# Designing a minibinder for Paenibacillus Hfq

The target is the RNA-binding protein Hfq from an unclassified Paenibacillus.

Target sequence: MKHNKPIIQDHFLNQCRKERTLLRIYLKNGVPINGHLTEYDSFTLLILDNGKQHFIYKQAVASIIPVKPIILPPMEILEHGDRQDRFFTQCQAGKIPLTVYLISGKPLIGTISHFDTFTMVLNGKGGQQSFIYKHAVSTISPARKVTIK

Starting binder: SEKRKEDLKYIANNLRQAAEHAKKHKGKKNPELKRALDEFLRELEEVEKRGEINAETVRRFIEKLEKILKKYSPEYMEVLELIKMAFEEALQ

The two are predicted to dock like this:
């Protein structure tokens, strides 16, 4: 299986940092952290909240919701992707509404706009953008049956 | 029609997933909710085993789950609205 590079995650986080976008970060246990991203690396995020710093390990994060949606580049088509890549591609192409059931916390609803090896981006009601780590996902239920090509 | 019946079975599965997640997420701290969801899941399984998934039975299960979740877990109402929309499309 070929790995998708974390291209979407890198773009999303870099834009959040550059624009100082206010973020609501939900940890896997449901605890929210608000603030803006000042620094990050492969494993960690540094969030500043009104002078207070939060050093967060990515593995503890379920989702990130920016107050203003992040503009992401068009996705590269993965012609040799595995079943997971094909599933996401079909959902994306069909604009199929998804229910994303997290291991903990309430379900997230929307259409998938971007994904990479570790993350997906969901566009929800009212234009809410949800950046979701796959490690926090239990089940994804499309509203309509998906045929994987 | 076979396509409509297949779509309705898919919708029933989405109802099951919502009920199971709600039970797991909220049922531990709410025994009344857990009992209601357990009964819902048992009834749905019985109807599926008898091959009786159709428009009337699916509508009944949607209404029953909606009543349960509206009372105990309103954060799931958006999930139910999505399921209802898919149900109406399947009837077209």

All structures and outcomes here are computed predictions, not laboratory measurements.

## Candidate 1

Problem: Ala18, in the binder's first helix, grazes target Tyr101. How does Ala18→Leu compare with the starting design, which serves as the template?

Solution: The calculation rates them about equally, so the template stays. Leucine also only grazes Tyr101, apparently making little use of its larger hydrophobic surface.

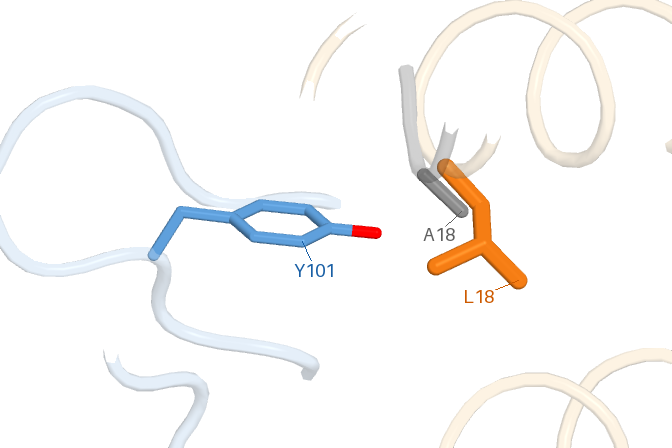
Ala18→Leu near target Tyr101, with the old side chain gray, the new one orange and target residues blue. Throughout, dashed lines are the polar contacts of just the one model drawn; the text counts only contacts that most of the models share.

## Candidate 2

Problem: Binder Gln17 hydrogen-bonds to target Ser141. His21 lies against the target's Tyr101 and Pro107 and bonds to its Leu102 backbone. Val79, in binder helix 4, rests on target Thr99, Pro107 and Ile109. What does Gln17→Met/His21→Tyr/Val79→Glu do?

Solution: It is strongly disfavored, and no reliable complex is predicted. A charge on Val79's largely nonpolar patch may be costly, but any of the mutations could contribute.

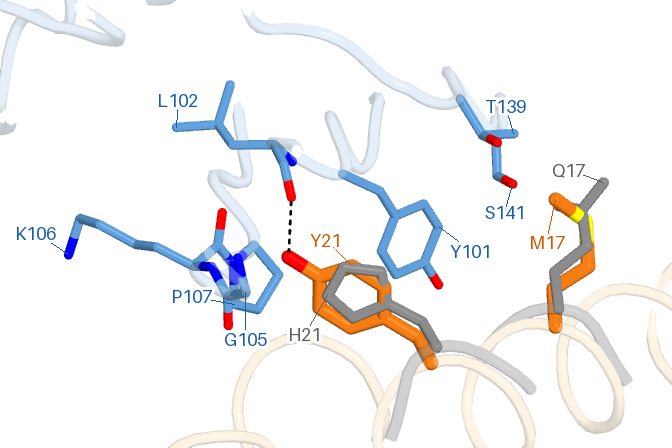
His21→Tyr and Gln17→Met with target Tyr101, Leu102, Pro107 and Ser141.

## Candidate 3

Problem: Binder His21 and Val79 both touch target Pro107, while His25 has no stable partner. How does His21→Val/His25→Glu/Val79→Thr fare?

Solution: The calculation heavily disfavors it. Val21 meets target Tyr101 and Gly105, and Glu25 reaches Ser104 and Gly105, but Thr79 retains only Thr99. Lost nonpolar packing may outweigh the additions.

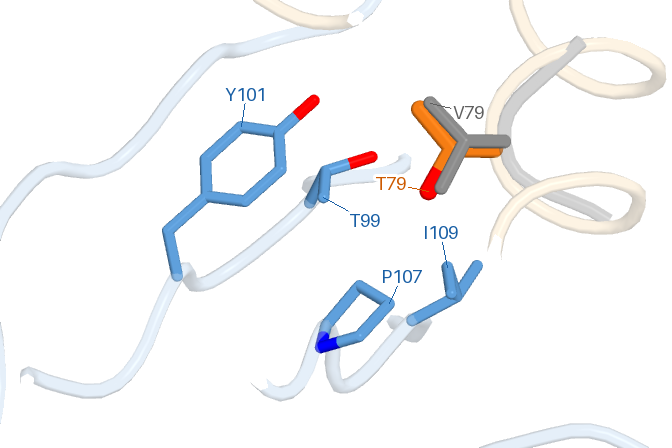
Val79→Thr with target Thr99, Tyr101, Pro107 and Ile109.

## Candidate 4

Problem: Binder Ala18 and Glu89 lightly brush target Tyr101 and Arg144, respectively, and Val79 covers the patch around target Ile109. What follows from Ala18→Thr/Val79→Asn/Glu89→Gln?

Solution: This candidate is strongly disfavored, with no dependable placement on the target. Replacing the well-packed valine with a polar amide is a plausible cause, though not isolated here.

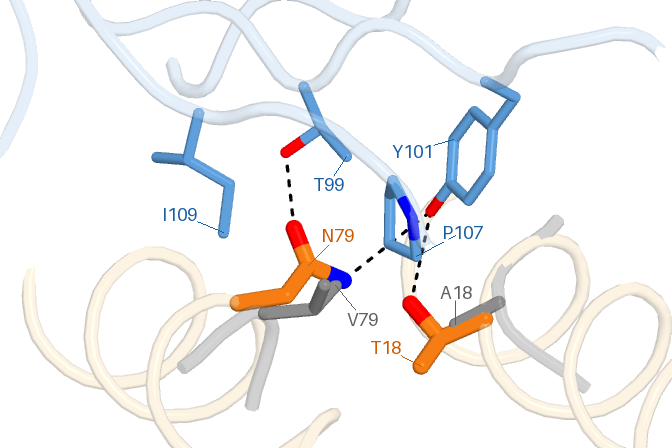
Val79→Asn and Ala18→Thr with target Thr99, Tyr101, Pro107 and Ile109.

## Candidate 5

Problem: Binder Val79 sits among target Thr99, Pro107 and Ile109. What is the effect of Val79→Tyr alone?

Solution: It is sharply disfavored, leaving the binding arrangement uncertain. The aromatic ring is probably too bulky for a space that valine fits.

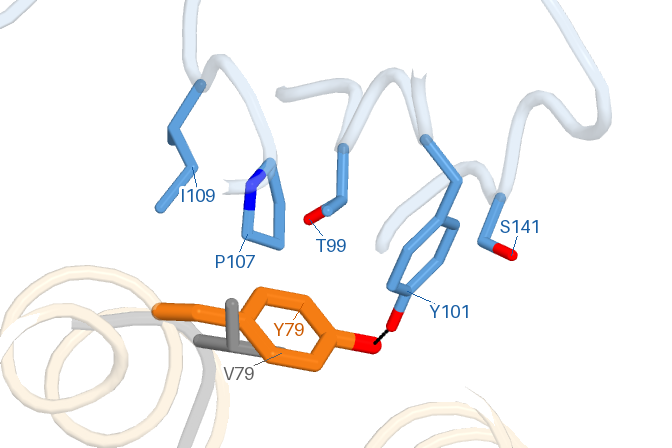
Val79→Tyr with target Thr99, Tyr101, Pro107 and Ile109.

## Candidate 6

Problem: Asp7, in binder helix 1, has no lasting target contact. What does Asp7→Glu change?

Solution: The calculation is indifferent, and the template stands. Glutamate keeps the charge and likewise finds no steady partner.

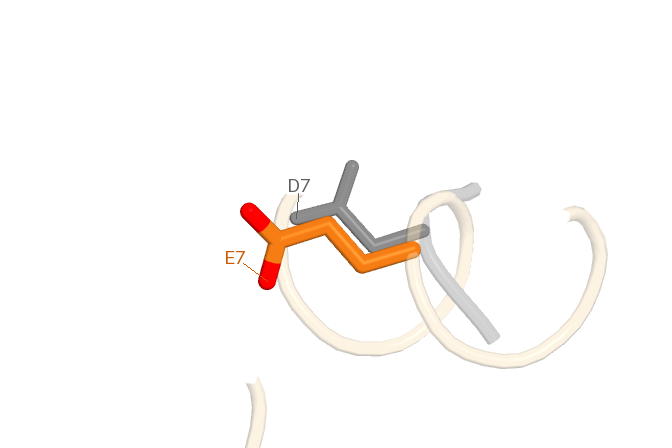
Asp7→Glu, with no target residue close enough to draw.

## Candidate 7

Problem: Glu78, in binder helix 4, leans on target Ile109. How does Glu78→Ile compare?

Solution: Neither is clearly favored, so the mutation is not kept. Isoleucine also packs against Ile109, while other contacts rearrange. Glutamate's carbon stem may already supply the nonpolar surface needed.

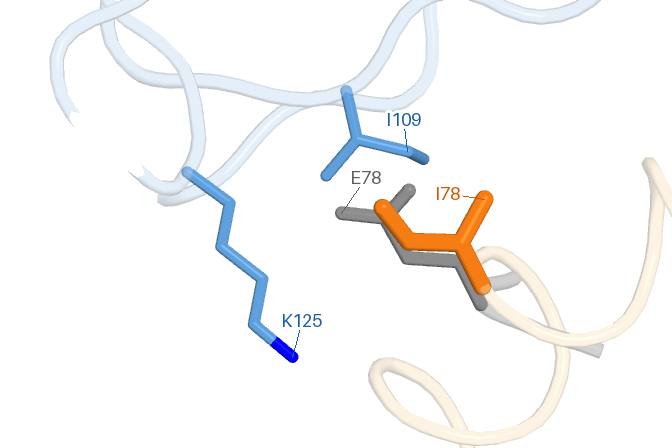
Glu78→Ile with target Ile109 and Lys125.

## Candidate 8

Problem: Binder Tyr76 touches target Pro107, Glu78 touches Ile109, and Val79 touches both plus Thr99. What comes of Tyr76→Glu/Glu78→Asp/Val79→Lys?

Solution: The calculation strongly disfavors it and yields no trustworthy complex. Together, the mutations probably leave helix 4 too charged for the nonpolar strand surface opposite.

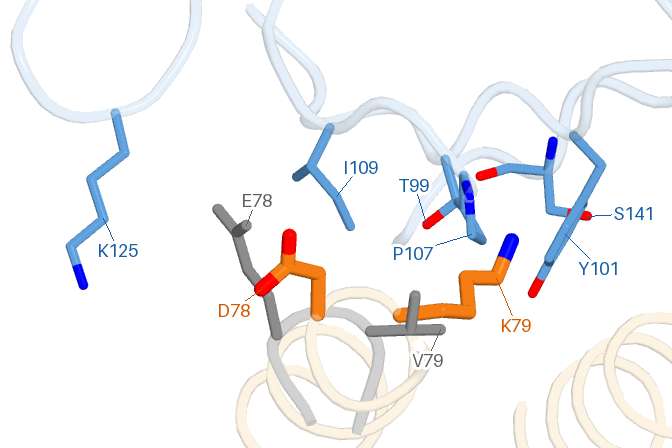
Val79→Lys and Glu78→Asp, overlaid on the template's pose, with target Thr99, Pro107 and Ile109.

## Candidate 9

Problem: Asn14, in binder helix 1, hydrogen-bonds to the backbone of target Pro142. How does Asn14→Tyr fare?

Solution: It is disfavored by a wide margin. Tyrosine bonds to target Thr99 and packs on Ser141 and Ala143, but the Pro142 bond disappears, as do bonds from binder Tyr10 and His21 to the target's Arg144 and Leu102 backbone. The ring may push helix 1 out of position.

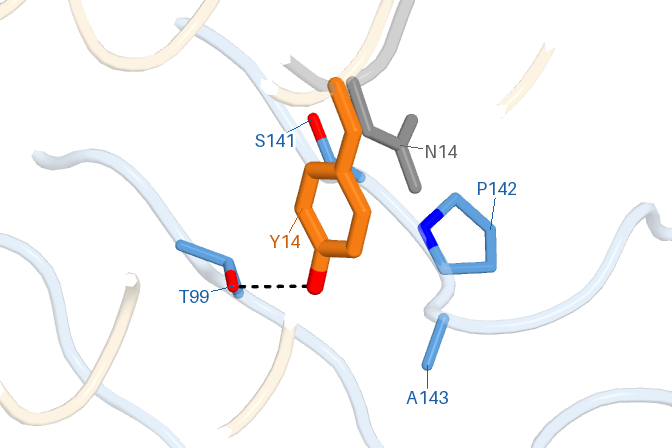
Asn14→Tyr with target Thr99, Ser141, Pro142 and Ala143.

## Candidate 10

Problem: Binder Glu6 only skims target Lys145. What does Glu6→Asp do?

Solution: The prediction hardly moves, and the template remains. The shorter aspartate has no steady contact, suggesting the original touch matters little.

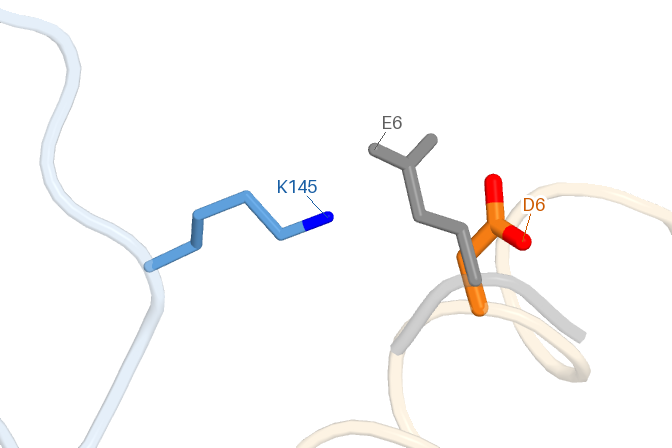
Glu6→Asp near target Lys145.

## Candidate 11

Problem: Binder Val79 contacts target Thr99, Pro107 and Ile109. What happens with Val79→Asn by itself?

Solution: It is plainly disfavored, though less than candidate 4. Asparagine hydrogen-bonds to target Thr99 and Tyr101 and still touches Ile109, but loses Pro107. The bonds probably fail to repay the cost of moving an amide out of water.

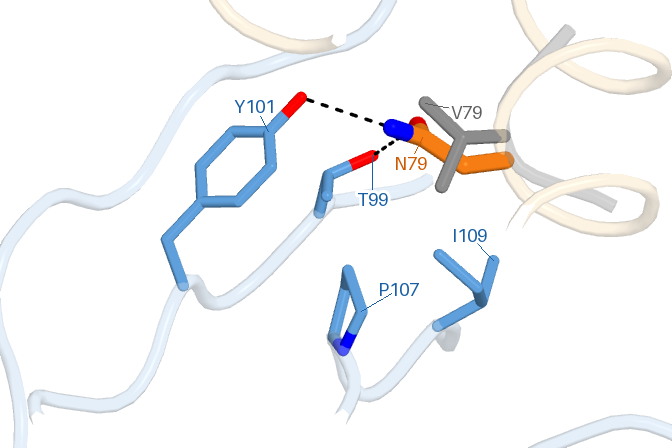
Val79→Asn with target Thr99, Tyr101, Pro107 and Ile109.

## Candidate 12

Problem: Binder Ile11 and Lys49 (helix 2) have no steady target contacts, while Gln17 bonds to target Ser141. How does Ile11→Gln/Gln17→Ile/Lys49→Arg compare?

Solution: The calculation favors it, and it becomes the template. Gln11 bonds to the target's Ala143 backbone, Ile17 packs against target Tyr101, and Arg49 stays uninvolved. Binder Glu89 gains a salt bridge to target Arg144, while Asn14 loses its backbone bond. The new polar anchor and hydrophobic packing may both help, but their effects cannot be separated.

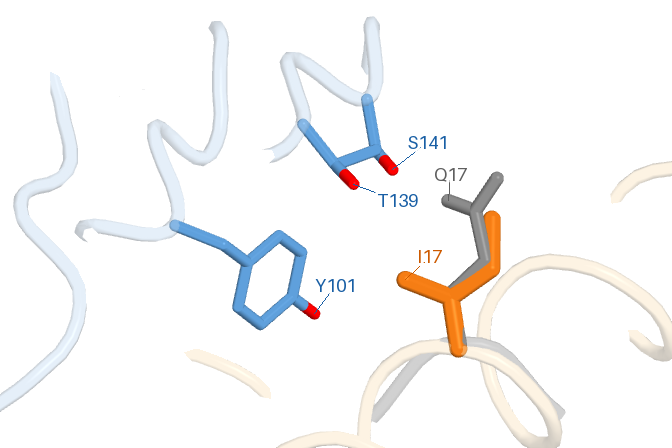
Gln17→Ile with target Tyr101, Thr139 and Ser141.

## Candidate 13

Problem: Binder Tyr10 packs on target Pro142, Arg144 and Lys145, bonding to the backbone of the first two. Asn14 now grazes the region around target Ser141, and Ile17 rests on target Tyr101. What does Tyr10→Met/Asn14→Tyr/Ile17→Thr do?

Solution: It is heavily disfavored. Thr17 keeps Tyr101 and Tyr14 bonds to the Pro142 backbone, but Met10 makes no hydrogen bonds, and the Gln11 bond and Glu89 salt bridge vanish. Lost anchoring and crowding at position 14 may both contribute.

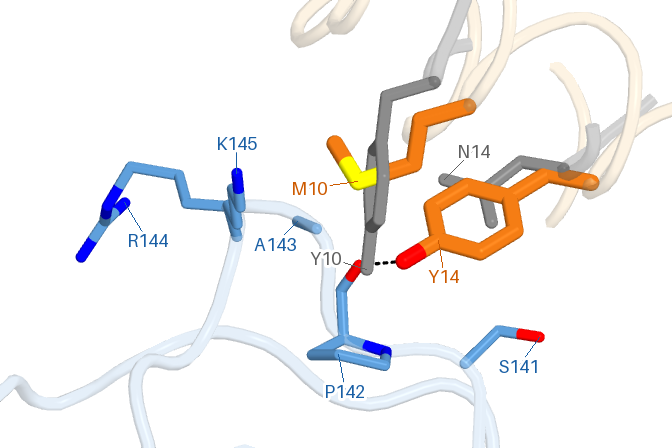
Tyr10→Met and Asn14→Tyr with target Ser141, Pro142, Arg144 and Lys145.

## Candidate 14

Problem: Binder His21 lies against target Tyr101 and bonds to the target's Leu102 backbone. What is the effect of His21→Asn?

Solution: This mutation is favored and joins the template. Asn21 packs on target Tyr101 and Gly105, binder Lys24 meets target Ser104 and Gly105, and binder His25 reaches target Lys106. The smaller side chain may let helix 1 settle against this turn, offsetting the loss of the Glu89 salt bridge and of bonds to the target's Leu102 and Ile103 backbone.

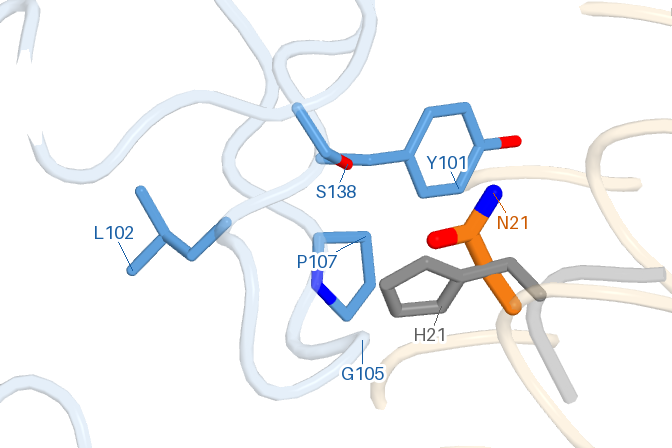
His21→Asn with target Tyr101, Leu102, Gly105 and Pro107.

## Candidate 15

Problem: Binder Glu6 brushes target Lys145, and Tyr10 grips target Pro142, Arg144 and Lys145. Tyr76 packs on the target's Tyr101 and Pro107 and bonds to its Gly105 backbone. How does Glu6→Ser/Tyr10→Trp/Tyr76→Ile fare?

Solution: The calculation shows no real preference, so the template holds. Ser6 bonds to Lys145, and Trp10 preserves tyrosine's contacts, its ring nitrogen also being a hydrogen-bond donor. Ile76 barely reaches Tyr101 and Pro107. Gains and losses may cancel.

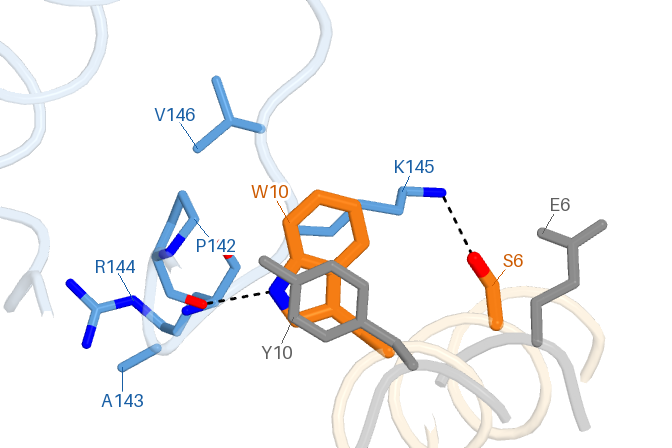
Tyr10→Trp and Glu6→Ser with target Pro142, Arg144 and Lys145.

## Candidate 16

Problem: Binder Tyr10 and Gln11 bond to the target backbone from Pro142 to Arg144, and Asn21 sits against target Tyr101 and Gly105. What follows from Tyr10→Lys/Gln11→Phe/Asn21→Trp?

Solution: It is strongly disfavored, with no convincing bound arrangement. Lysine may be repelled by target Arg144 and Lys145, phenylalanine's side chain cannot replace glutamine's bond, and tryptophan may crowd the turn. No single cause is isolated.

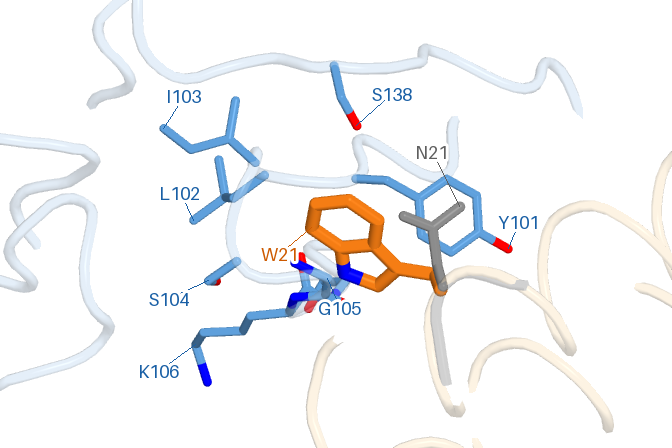
Asn21→Trp, overlaid on the template's pose, with target Tyr101, Ser104, Gly105 and Pro107.

## What the predictions favor

The best design is candidate 14, carrying Ile11→Gln/Gln17→Ile/His21→Asn/Lys49→Arg. The calculation favors it greatly over the start and models its interface confidently.

Final binder: SEKRKEDLKYQANNLRIAAENAKKHKGKKNPELKRALDEFLRELEEVERRGEINAETVRRFIEKLEKILKKYSPEYMEVLELIKMAFEEALQ

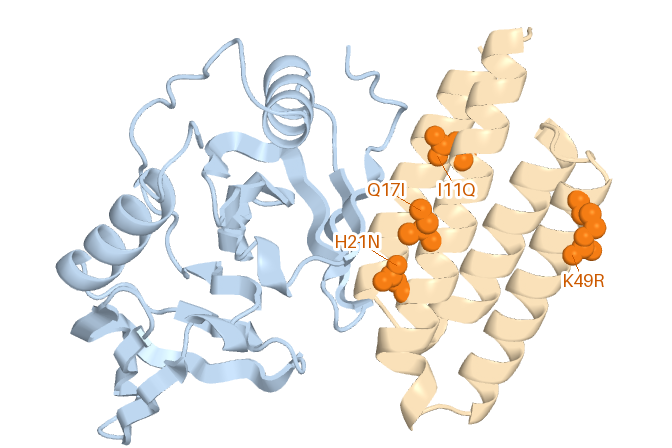
The final complex, with the target pale blue, the binder pale orange and side chains that differ from the start as orange spheres.

Along binder helix 1, the predictions favor an aromatic hydrogen-bond donor at position 10, tyrosine or apparently tryptophan, facing target Pro142 to Lys145. Gln11 bonds to the target's Ala143 backbone and Ile17 covers target Tyr101 and Thr139, though they are only shown to help within a combination. Compact Asn21 suits target Tyr101 and Gly105, with binder Lys24 and His25 lining the neighboring turn.

On helix 4, the predictions favor small, hydrophobic Val79 against target Thr99, Pro107 and Ile109. Around it, binder Tyr76 packs on target Tyr101 and Pro107, Leu82 covers target Pro97 and Ala143, and Glu75 forms a salt bridge with target Lys106. Position 78 accepts glutamate or isoleucine against target Ile109.

The calculation disfavors tyrosine at binder position 14 and tyrosine or asparagine at 79. Other polar or charged residues at 79, and large aromatics at 21, appear only in disfavored combinations and also look best avoided.